Designing a minibinder for a MarR family transcriptional regulator from Actinomycetota

Target sequence: METETAREAELASALRLSVMRLSRRMRQERSSRLTPTQTSALATLERHGPMTLGEIAAHERVQPPSMTRVIAHLAVTGLVERRPHPTDGRQVIAEVTEAGRALLEDDRRRRDEWLTDRLAELSLEEIAALNRAAPILDALAGS

Starting binder: SGSSEKDRVLVLVLALEMVIFLDKVADMSPDEAREEFDRFIRNNPLLSSLSSSMTNVLREILEEFLEERES

Predicted structure:
Amino acid sequence: METETAREAELASALRLSVMRLSRRMRQERSSRLTPTQTSALATLERHGPMTLGEIAAHERVQPPSMTRVIAHLAVTGLVERRPHPTDGRQVIAEVTEAGRALLEDDRRRRDEWLTDRLAELSLEEIAALNRAAPILDALAGS
Amino acid sequence: SGSSEKDRVLVLVLALEMVIFLDKVADMSPDEAREEFDRFIRNNPLLSSLSSSMTNVLREILEEFLEERES
Repeated sequence: METETAREAELASALRLSVMRLSRRMRQERSSRLTPTQTSALATLERHGPMTLGEIAAHERVQPPSMTRVIAHLAVTGLVERRPHPTDGRQVIAEVTEAGRALLEDDRRRRDEWLTDRLAELSLEEIAALNRAAPILDALAGS
Repeated sequence: SGSSEKDRVLVLVLALEMVIFLDKVADMSPDEAREEFDRFIRNNPLLSSLSSSMTNVLREILEEFLEERES
């Protein structure tokens, strides 16, 4: 029991370190100069379609004035369009443009290419270890 | 030797699965990412067989990722 708990703690530590290092490095692979908040707002519009600025702010857990500035920046750079809400002219609806979609797709492609290039650098021993994973997965699942 | 190699392979596989998952949810809201995490665990035979303590480690990694994303 103590040996199993110590083993799990060691595995957890190695896993956390490895995942967080890789994840941080992958996030550096992007073509845009957008801030994280700008990128997240843009991606939310891509996924959910047109939204009011209030809805985006609530979704992102950002203060409404801050989101107004984020959306204004995205609009000035051509990544988002703004239009009046059809029944309440005080509200603004934002929608992602083709340029906004292309930017997000390009960022995803760069991250995927980076990861693919890193996997191509694996040694034969490391590749063999990955190929042995299927029997280990079967053993864990079957027990 | 064999036991250490199995542990090394497990860490490698789990790390790759988790990194691919984090890349998938990189632009999702925190609430959506958490919903995707539950689905990810449930639908992956390796992950669904993990102890609850190991599953909690993966969940903590997700929460750390979401927190770092904001900075």

All structures and outcomes here are computed rather than measured, with each effect judged by comparing predicted interfaces.

Variant 1. Problem: What follows when the binder takes alanine in place of Leu16 and arginine in place of Met18 in helix 1, with serine in place of Pro45 in helix 3? Solution: The set is predicted to be severely damaging, and the binder cannot be placed reliably. Leu16 and Met18 originally pack against target Leu119 and Val19, while Pro45 has no regular partner. Shrinking one greasy side chain and charging another probably disrupts this packing.

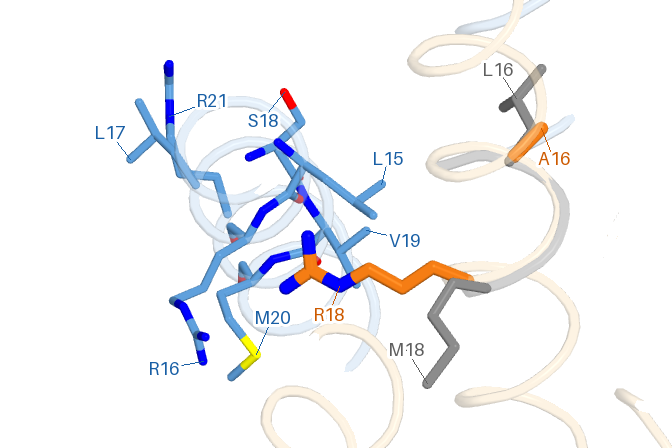
Arginine in place of Met18 and alanine in place of Leu16, laid onto the earlier pose near target Leu15, Val19 and Met20, with old side chains gray, new ones orange and target residues blue. These views use one predicted model apiece and draw its polar contacts as dashes; a bond that most other predictions lack is treated as absent in the text.

Variant 2. Problem: How does the binder fare with leucine in place of Asp7 in helix 1 and tryptophan in place of Glu68 in helix 4? Solution: Both together are predicted to be tolerated, and the parent sequence stays. Leu7 gives up a salt bridge to target Arg7 and rests on target Glu10 and Leu11. Trp68 lies against target Arg24 and Arg27, formerly its position's salt-bridge partners. Packing may offset the lost charge pairs.

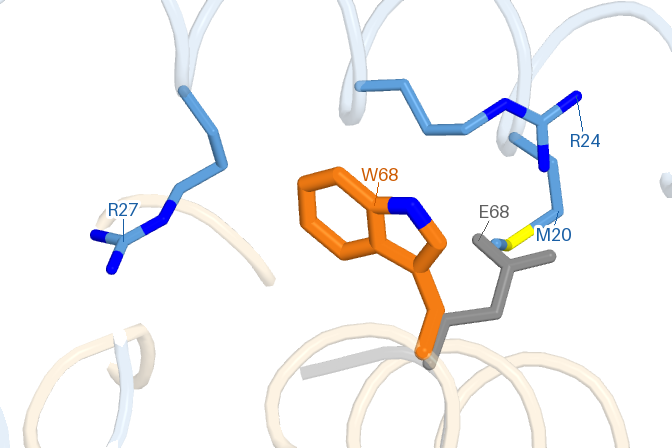
Tryptophan in place of Glu68, beside target Met20, Arg24 and Arg27.

Variant 3. Problem: What if the binder has tyrosine in place of Glu5 in helix 1, valine in place of Pro45, and asparagine in place of loop residue Ser51? Solution: This combination is predicted to be damaging and yields no dependable pose. Glu5 pairs with target Arg132 in the parent sequence, and Ser51 hydrogen-bonds to target Glu8. Disturbing either link could contribute, as could replacing the rigid proline.

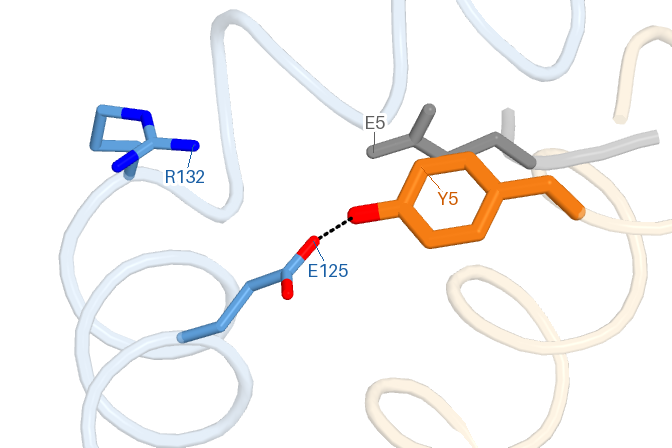
Tyrosine in place of Glu5, near target Glu125 and Arg132.

Variant 4. Problem: What about tyrosine in place of Glu5 with asparagine in place of Val57, in the binder's helix 4? Solution: The pair is predicted to be damaging, leaving the binding mode uncertain. Tyrosine cannot form the salt bridge to target Arg132, and polar asparagine may cover target Ala12 less well than valine does. Neither edit is tested alone.

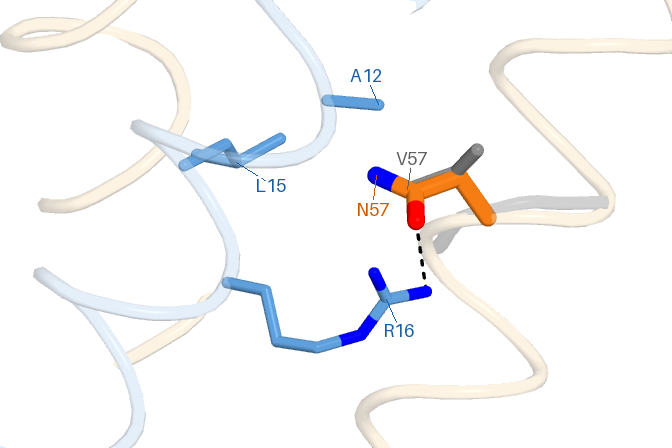
Asparagine in place of Val57, near target Ala12, Leu15 and Arg16.

Variant 5. Problem: Does it help the binder to have glutamate in place of Asp31 in helix 2 and tyrosine in place of Glu64 in helix 4? Solution: No, these edits are predicted to be damaging, and no trustworthy pose emerges. Asp31 normally pairs with target Arg61, while Glu64 pairs with target Arg16 and packs against Met20. Only position 64 loses its charge, making it the likelier cause.

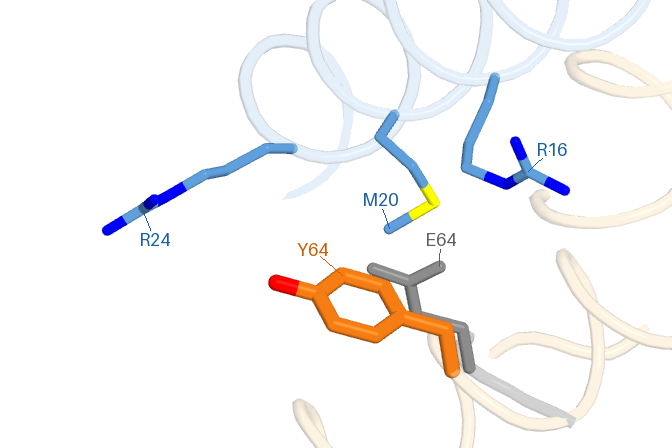
Tyrosine in place of Glu64, near target Arg16, Met20 and Arg24.

Variant 6. Problem: What happens to a binder with isoleucine in place of Asp7, tyrosine in place of loop residue Ser29, tyrosine in place of Pro45, and histidine in place of Ser53 in helix 4? Solution: The variant is predicted to be damaging, with its placement unresolved. The original Asp7, Ser29 and Ser53 contact target Arg7, His59 and Glu8, respectively. Variant 2 tolerates losing the Asp7 charge, so the cause may lie elsewhere, but the contacts cannot identify it.

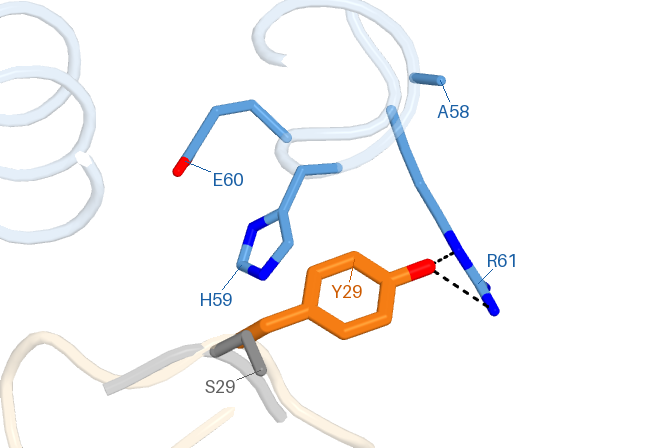
Tyrosine in place of Ser29, near target His59, Glu60 and Arg61.

Variant 7. Problem: How does the binder respond to tyrosine in place of Leu12 and lysine in place of Leu14, both in helix 1? Solution: The edits are predicted to be damaging, and the docking becomes unreliable. These leucines sit against target Leu130 and Leu15, respectively. A bulky ring and a charged amine probably make poor substitutes in such leucine-to-leucine packing.

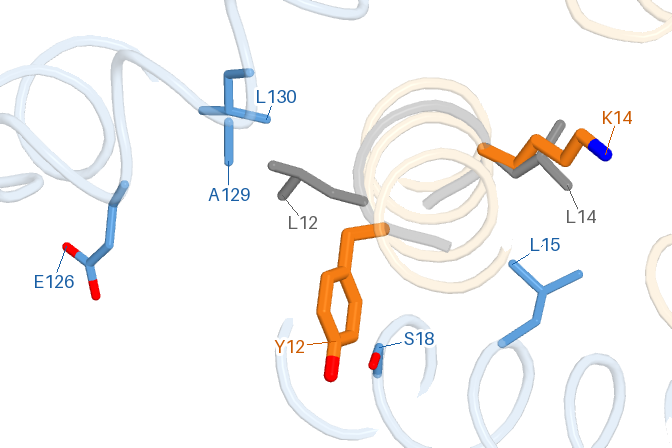
Tyrosine in place of Leu12 and lysine in place of Leu14, near target Leu15, Ala129 and Leu130.

Variant 8. Problem: What comes of asparagine in place of Asp23 in the binder's helix 1, with tyrosine in place of Met28 in the following loop? Solution: This pair is predicted to be advantageous and becomes the parent sequence. Asp23 forms a salt bridge with target Arg111 but sits close to the negative Asp112. Neutral Asn23 hydrogen-bonds to both, plausibly relieving repulsion. Tyr28 packs against target Arg47 as methionine did, and binder Asp27 gains a salt bridge to target Arg108.

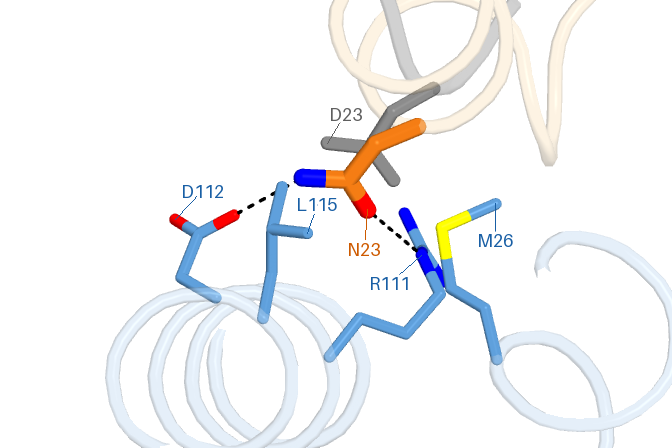
Asparagine in place of Asp23, among target Met26, Arg111, Asp112 and Leu115.

Variant 9. Problem: What if the binder carries methionine in place of Leu10 and isoleucine in place of Met18 in helix 1, plus tyrosine in place of Glu32 in helix 2? Solution: Together they are predicted to be damaging. Tyr32 merely rests on target Arg47, whereas glutamate forms a salt bridge there and hydrogen-bonds to target His48. That loss may matter most, although helix 1 also loses packing against target Leu130 and Leu137. Ile18 still meets target Val19, and position 10 loses only faint contact.

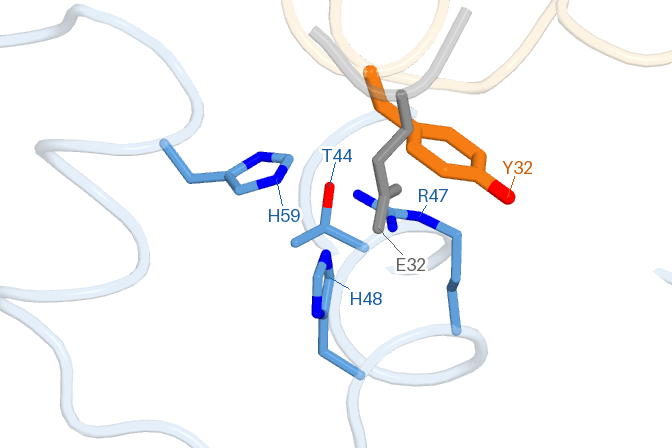
Tyrosine in place of Glu32, near target Arg47, His48 and His59.

Variant 10. Problem: What is the effect of threonine in place of Val19 in the binder's helix 1 and asparagine in place of Glu64? Solution: The combination is predicted to be damaging. Valine packs against target Val19 and Leu22, which the more polar threonine only brushes. Asn64 loses glutamate's contact with target Met20 and its salt bridge, here to Arg24. Either loss could explain the result.

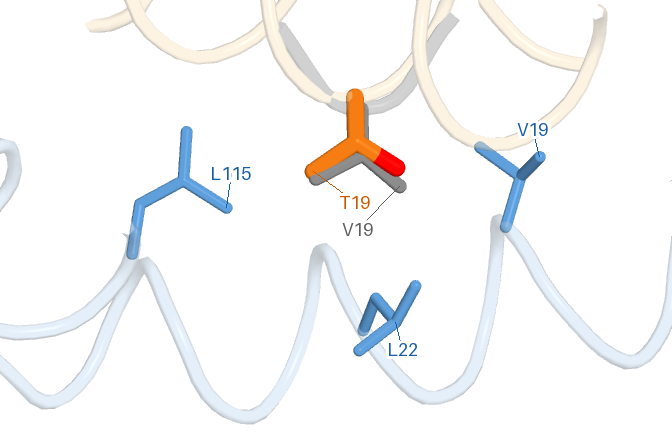
Threonine in place of Val19, near target Val19, Leu22 and Leu115.

Variant 11. Problem: How does the binder do with lysine in place of loop residue Tyr28 and valine in place of Met54 in helix 4? Solution: These edits are predicted to be severely damaging, with no credible pose remaining. Tyr28 lies against target Arg47, which would probably repel lysine. Met54 reaches target Leu11, and the shorter valine may fall short.

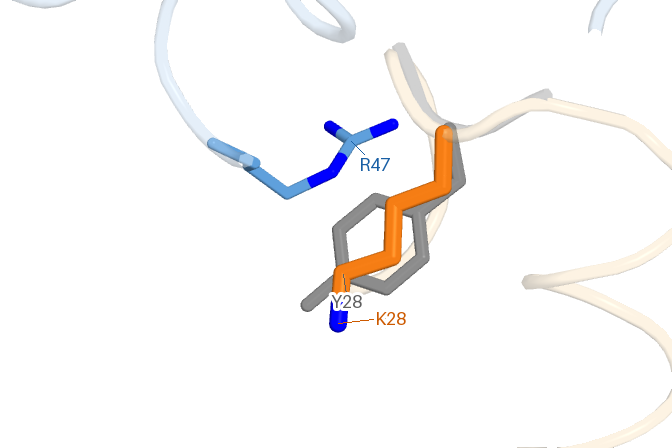
Lysine in place of Tyr28, beside target Arg47.

Variant 12. Problem: What results from alanine in place of Val9, leucine in place of Val11 and leucine in place of Glu17 in the binder's helix 1, with proline in place of Ser29? Solution: The set is predicted to be tolerated and is not carried forward. Leu11 adds target Leu15 to the existing contacts with target Leu11 and Ala14, while Ala9 loses valine's packing against target Ala133. These effects may cancel. Positions 17 and 29 make little or no contact either way.

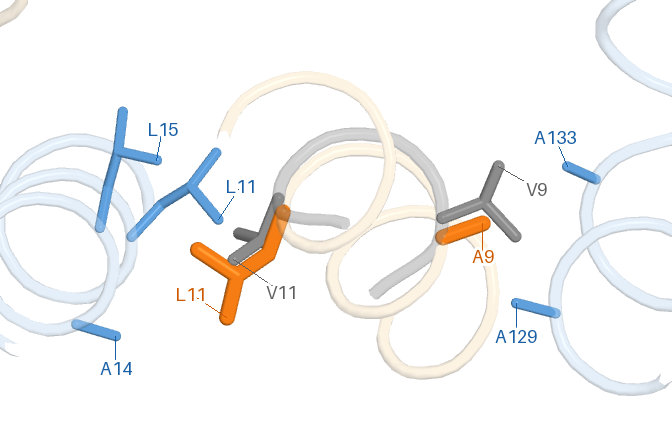
Leucine in place of Val11 and alanine in place of Val9, near target Leu11, Leu15, Ala129 and Ala133.

Variant 13. Problem: What happens with tryptophan in place of Leu10 and glutamate in place of Asn23 in the binder's helix 1? Solution: The pair is predicted to be severely damaging, and the complex cannot be modelled with confidence. Glutamate replaces an amide that hydrogen-bonds to target Arg111 and Asp112, probably restoring repulsion from the latter. Tryptophan may also crowd target Arg7 and Leu11, which leucine only grazes.

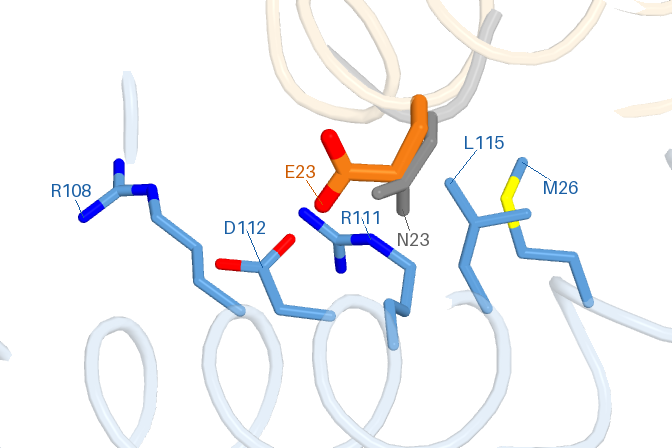
Glutamate in place of Asn23, near target Arg108, Arg111 and Asp112.

Variant 14. Problem: What about phenylalanine in place of Leu22 in the binder's helix 1 and leucine in place of Pro30 in helix 2? Solution: The variant is predicted to be advantageous, and both edits enter the parent sequence. Leu22 only skims target Val19, Ser23 and Met26, whereas the larger ring packs against Val19 and may fill spare room. Leu30 loses proline's slight contact with target Glu60. Binder Glu64 also regains its salt bridge to target Arg16.

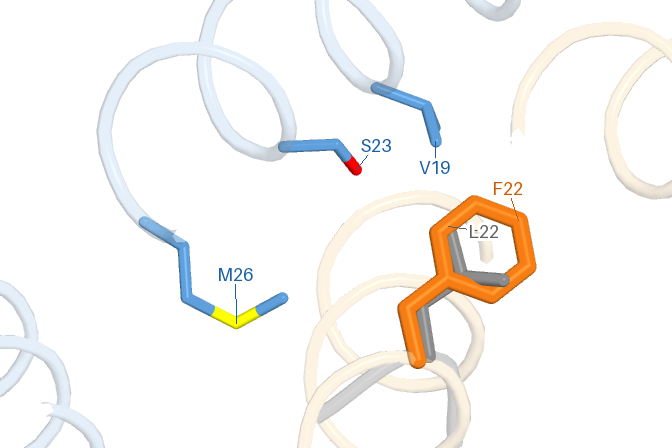
Phenylalanine in place of Leu22, beside target Val19, Ser23 and Met26.

Variant 15. Problem: How does the binder fare with alanine in place of Val13 in helix 1, tryptophan in place of loop residue Ala26, and isoleucine in place of Leu46 in helix 3? Solution: These edits are predicted to be tolerated, leaving the parent sequence unchanged. Trp26 extends alanine's contact with target Arg111 to Met26 and Arg27, but packing lost at binder Val19, Phe65 and Glu68 may offset this. Position 13 remains marginal, and Ile46 keeps the contact with target Leu137.

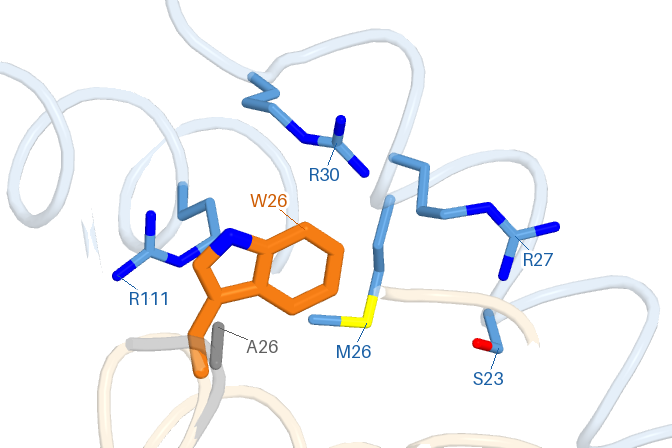
Tryptophan in place of Ala26, near target Met26, Arg27 and Arg111.

Variant 16. Problem: What if the binder combines tryptophan in place of Ala26 with glutamate in place of Ser4 in helix 1 and, in helix 4, phenylalanine in place of Ser53 and threonine in place of Val57? Solution: The combination is predicted to be advantageous, and all its edits join the parent sequence. Phe53 covers target Glu8, Ala9 and Ala12, where serine hardly reaches Glu8. Thr57 keeps the contact with target Ala12, and position 4 has no steady partner. Trp26 behaves as in variant 15, so Phe53 is a plausible, though unisolated, source of the gain.

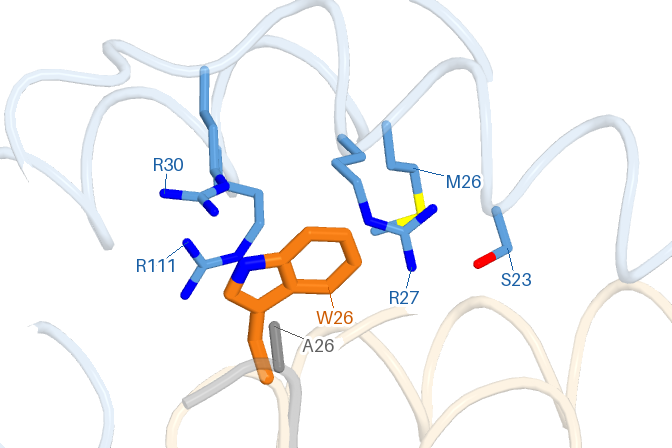
Tryptophan in place of Ala26, with target Ser23, Met26, Arg27 and Arg111.

Variant 17. Problem: What follows from phenylalanine in place of Leu12, asparagine in place of loop residue Asp27, tyrosine in place of Leu58 in helix 4, and aspartate in place of Glu64 in the binder? Solution: This set is predicted to be severely damaging. Asn27 loses salt bridges to target Arg47 and Arg108. Asp64 keeps its charge but seems too short to reach target Arg16 and Met20. Phe12 shifts from target Glu126 and Leu130 to Leu122, while Tyr58 still meets target Leu15. The losses probably add up.

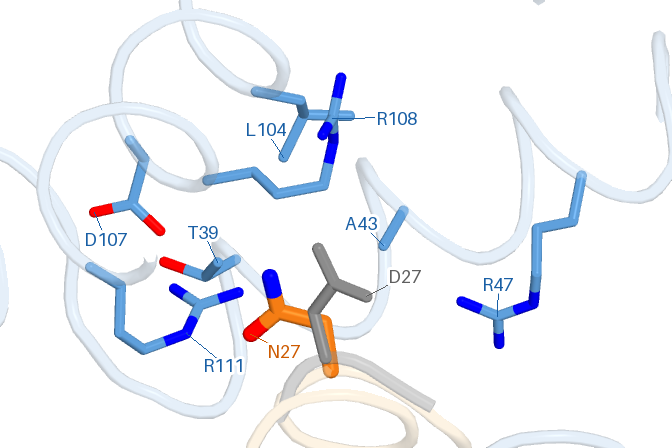
Asparagine in place of Asp27, near target Ala43, Arg47 and Arg108.

Variant 18. Problem: What does the binder make of aspartate in place of Asn23 and phenylalanine in place of Glu68? Solution: The pair is predicted to be damaging. Asp23 regains a salt bridge to target Arg111 but loses the hydrogen bond to Asp112 and again faces its like charge. Phe68 trades salt bridges to target Arg24 and Arg27 for broader packing. Since variant 2 tolerates a ring at position 68, aspartate is the stronger suspect.

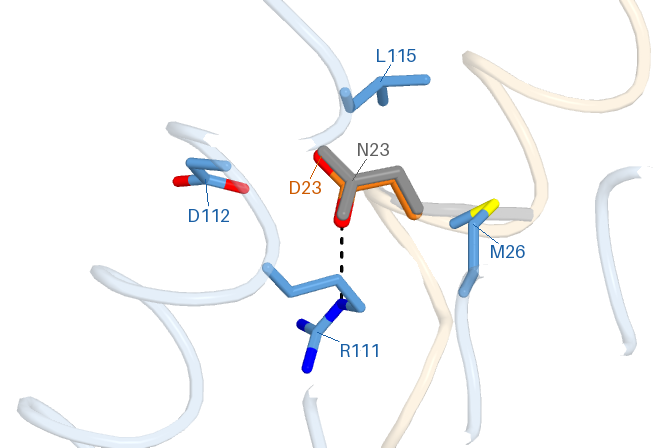
Aspartate in place of Asn23, among target Met26, Arg111, Asp112 and Leu115.

Variant 19. Problem: What is the outcome of leucine in place of Val11, glutamate in place of Asp38 in helix 2, and asparagine in place of Glu70 at the end of the binder's helix 4? Solution: The edits are predicted to be advantageous and are kept. Leu11 again adds target Leu15 to valine's contacts, and binder Leu10 gains packing against target Leu11. Positions 38 and 70 make little or no contact. The longer leucine may help here because Val9 is retained, unlike in variant 12.

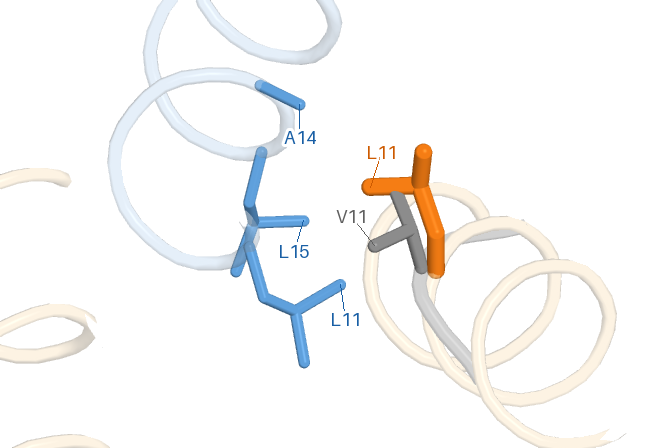
Leucine in place of Val11, against target Leu11, Ala14 and Leu15.

Variant 19 is the best design overall, combining its edits with those of variants 8, 14 and 16. Its modelled interface is confident and is predicted to be far better than the starting one.

Final binder: SGSEEKDRVLLLVLALEMVIFFNKVWDYSLDEAREEFERFIRNNPLLSSLSSFMTNTLREILEEFLEERNS

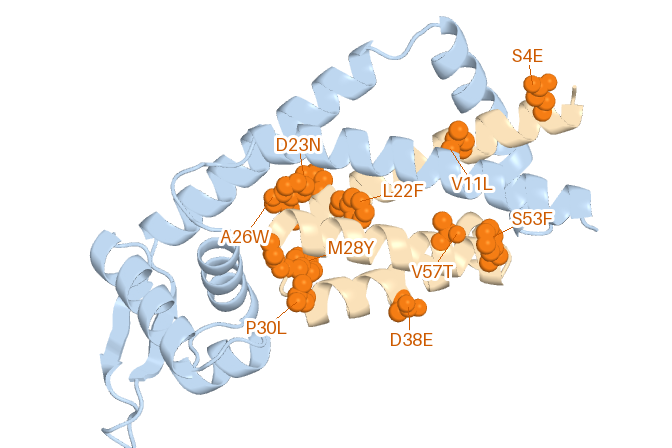
The final complex, with the target pale blue, the binder pale orange, and side chains that differ from the start as orange spheres.

The predictions favor a hydrophobic core. Binder Leu11, Leu14, Met18, Val19, Phe22, Met54 and Ile61 cover target Leu11, Leu15, Val19 and Leu22, while binder Leu12 and Leu16 meet target Leu130. Larger nonpolar side chains at binder positions 11, 22 and 53 all appear in advantageous variants, and rings at 26 and 28 lie against target arginines.

Around that core, the predictions favor acids facing the target's arginines: binder Glu5 for Arg132, Asp27 for Arg47 and Arg108, Asp31 for Arg61, Glu32 for Arg47, and the full length of Glu64 for Arg16. Binder position 23 appears to need a neutral amide, because target Asp112 lies beside Arg111.

The predictions disfavor an acid at binder position 23, positive charges at 14, 18 or 28, rings at 12, and replacements for Glu64 or Pro45. Because every variant combines edits, each of these preferences remains an inference.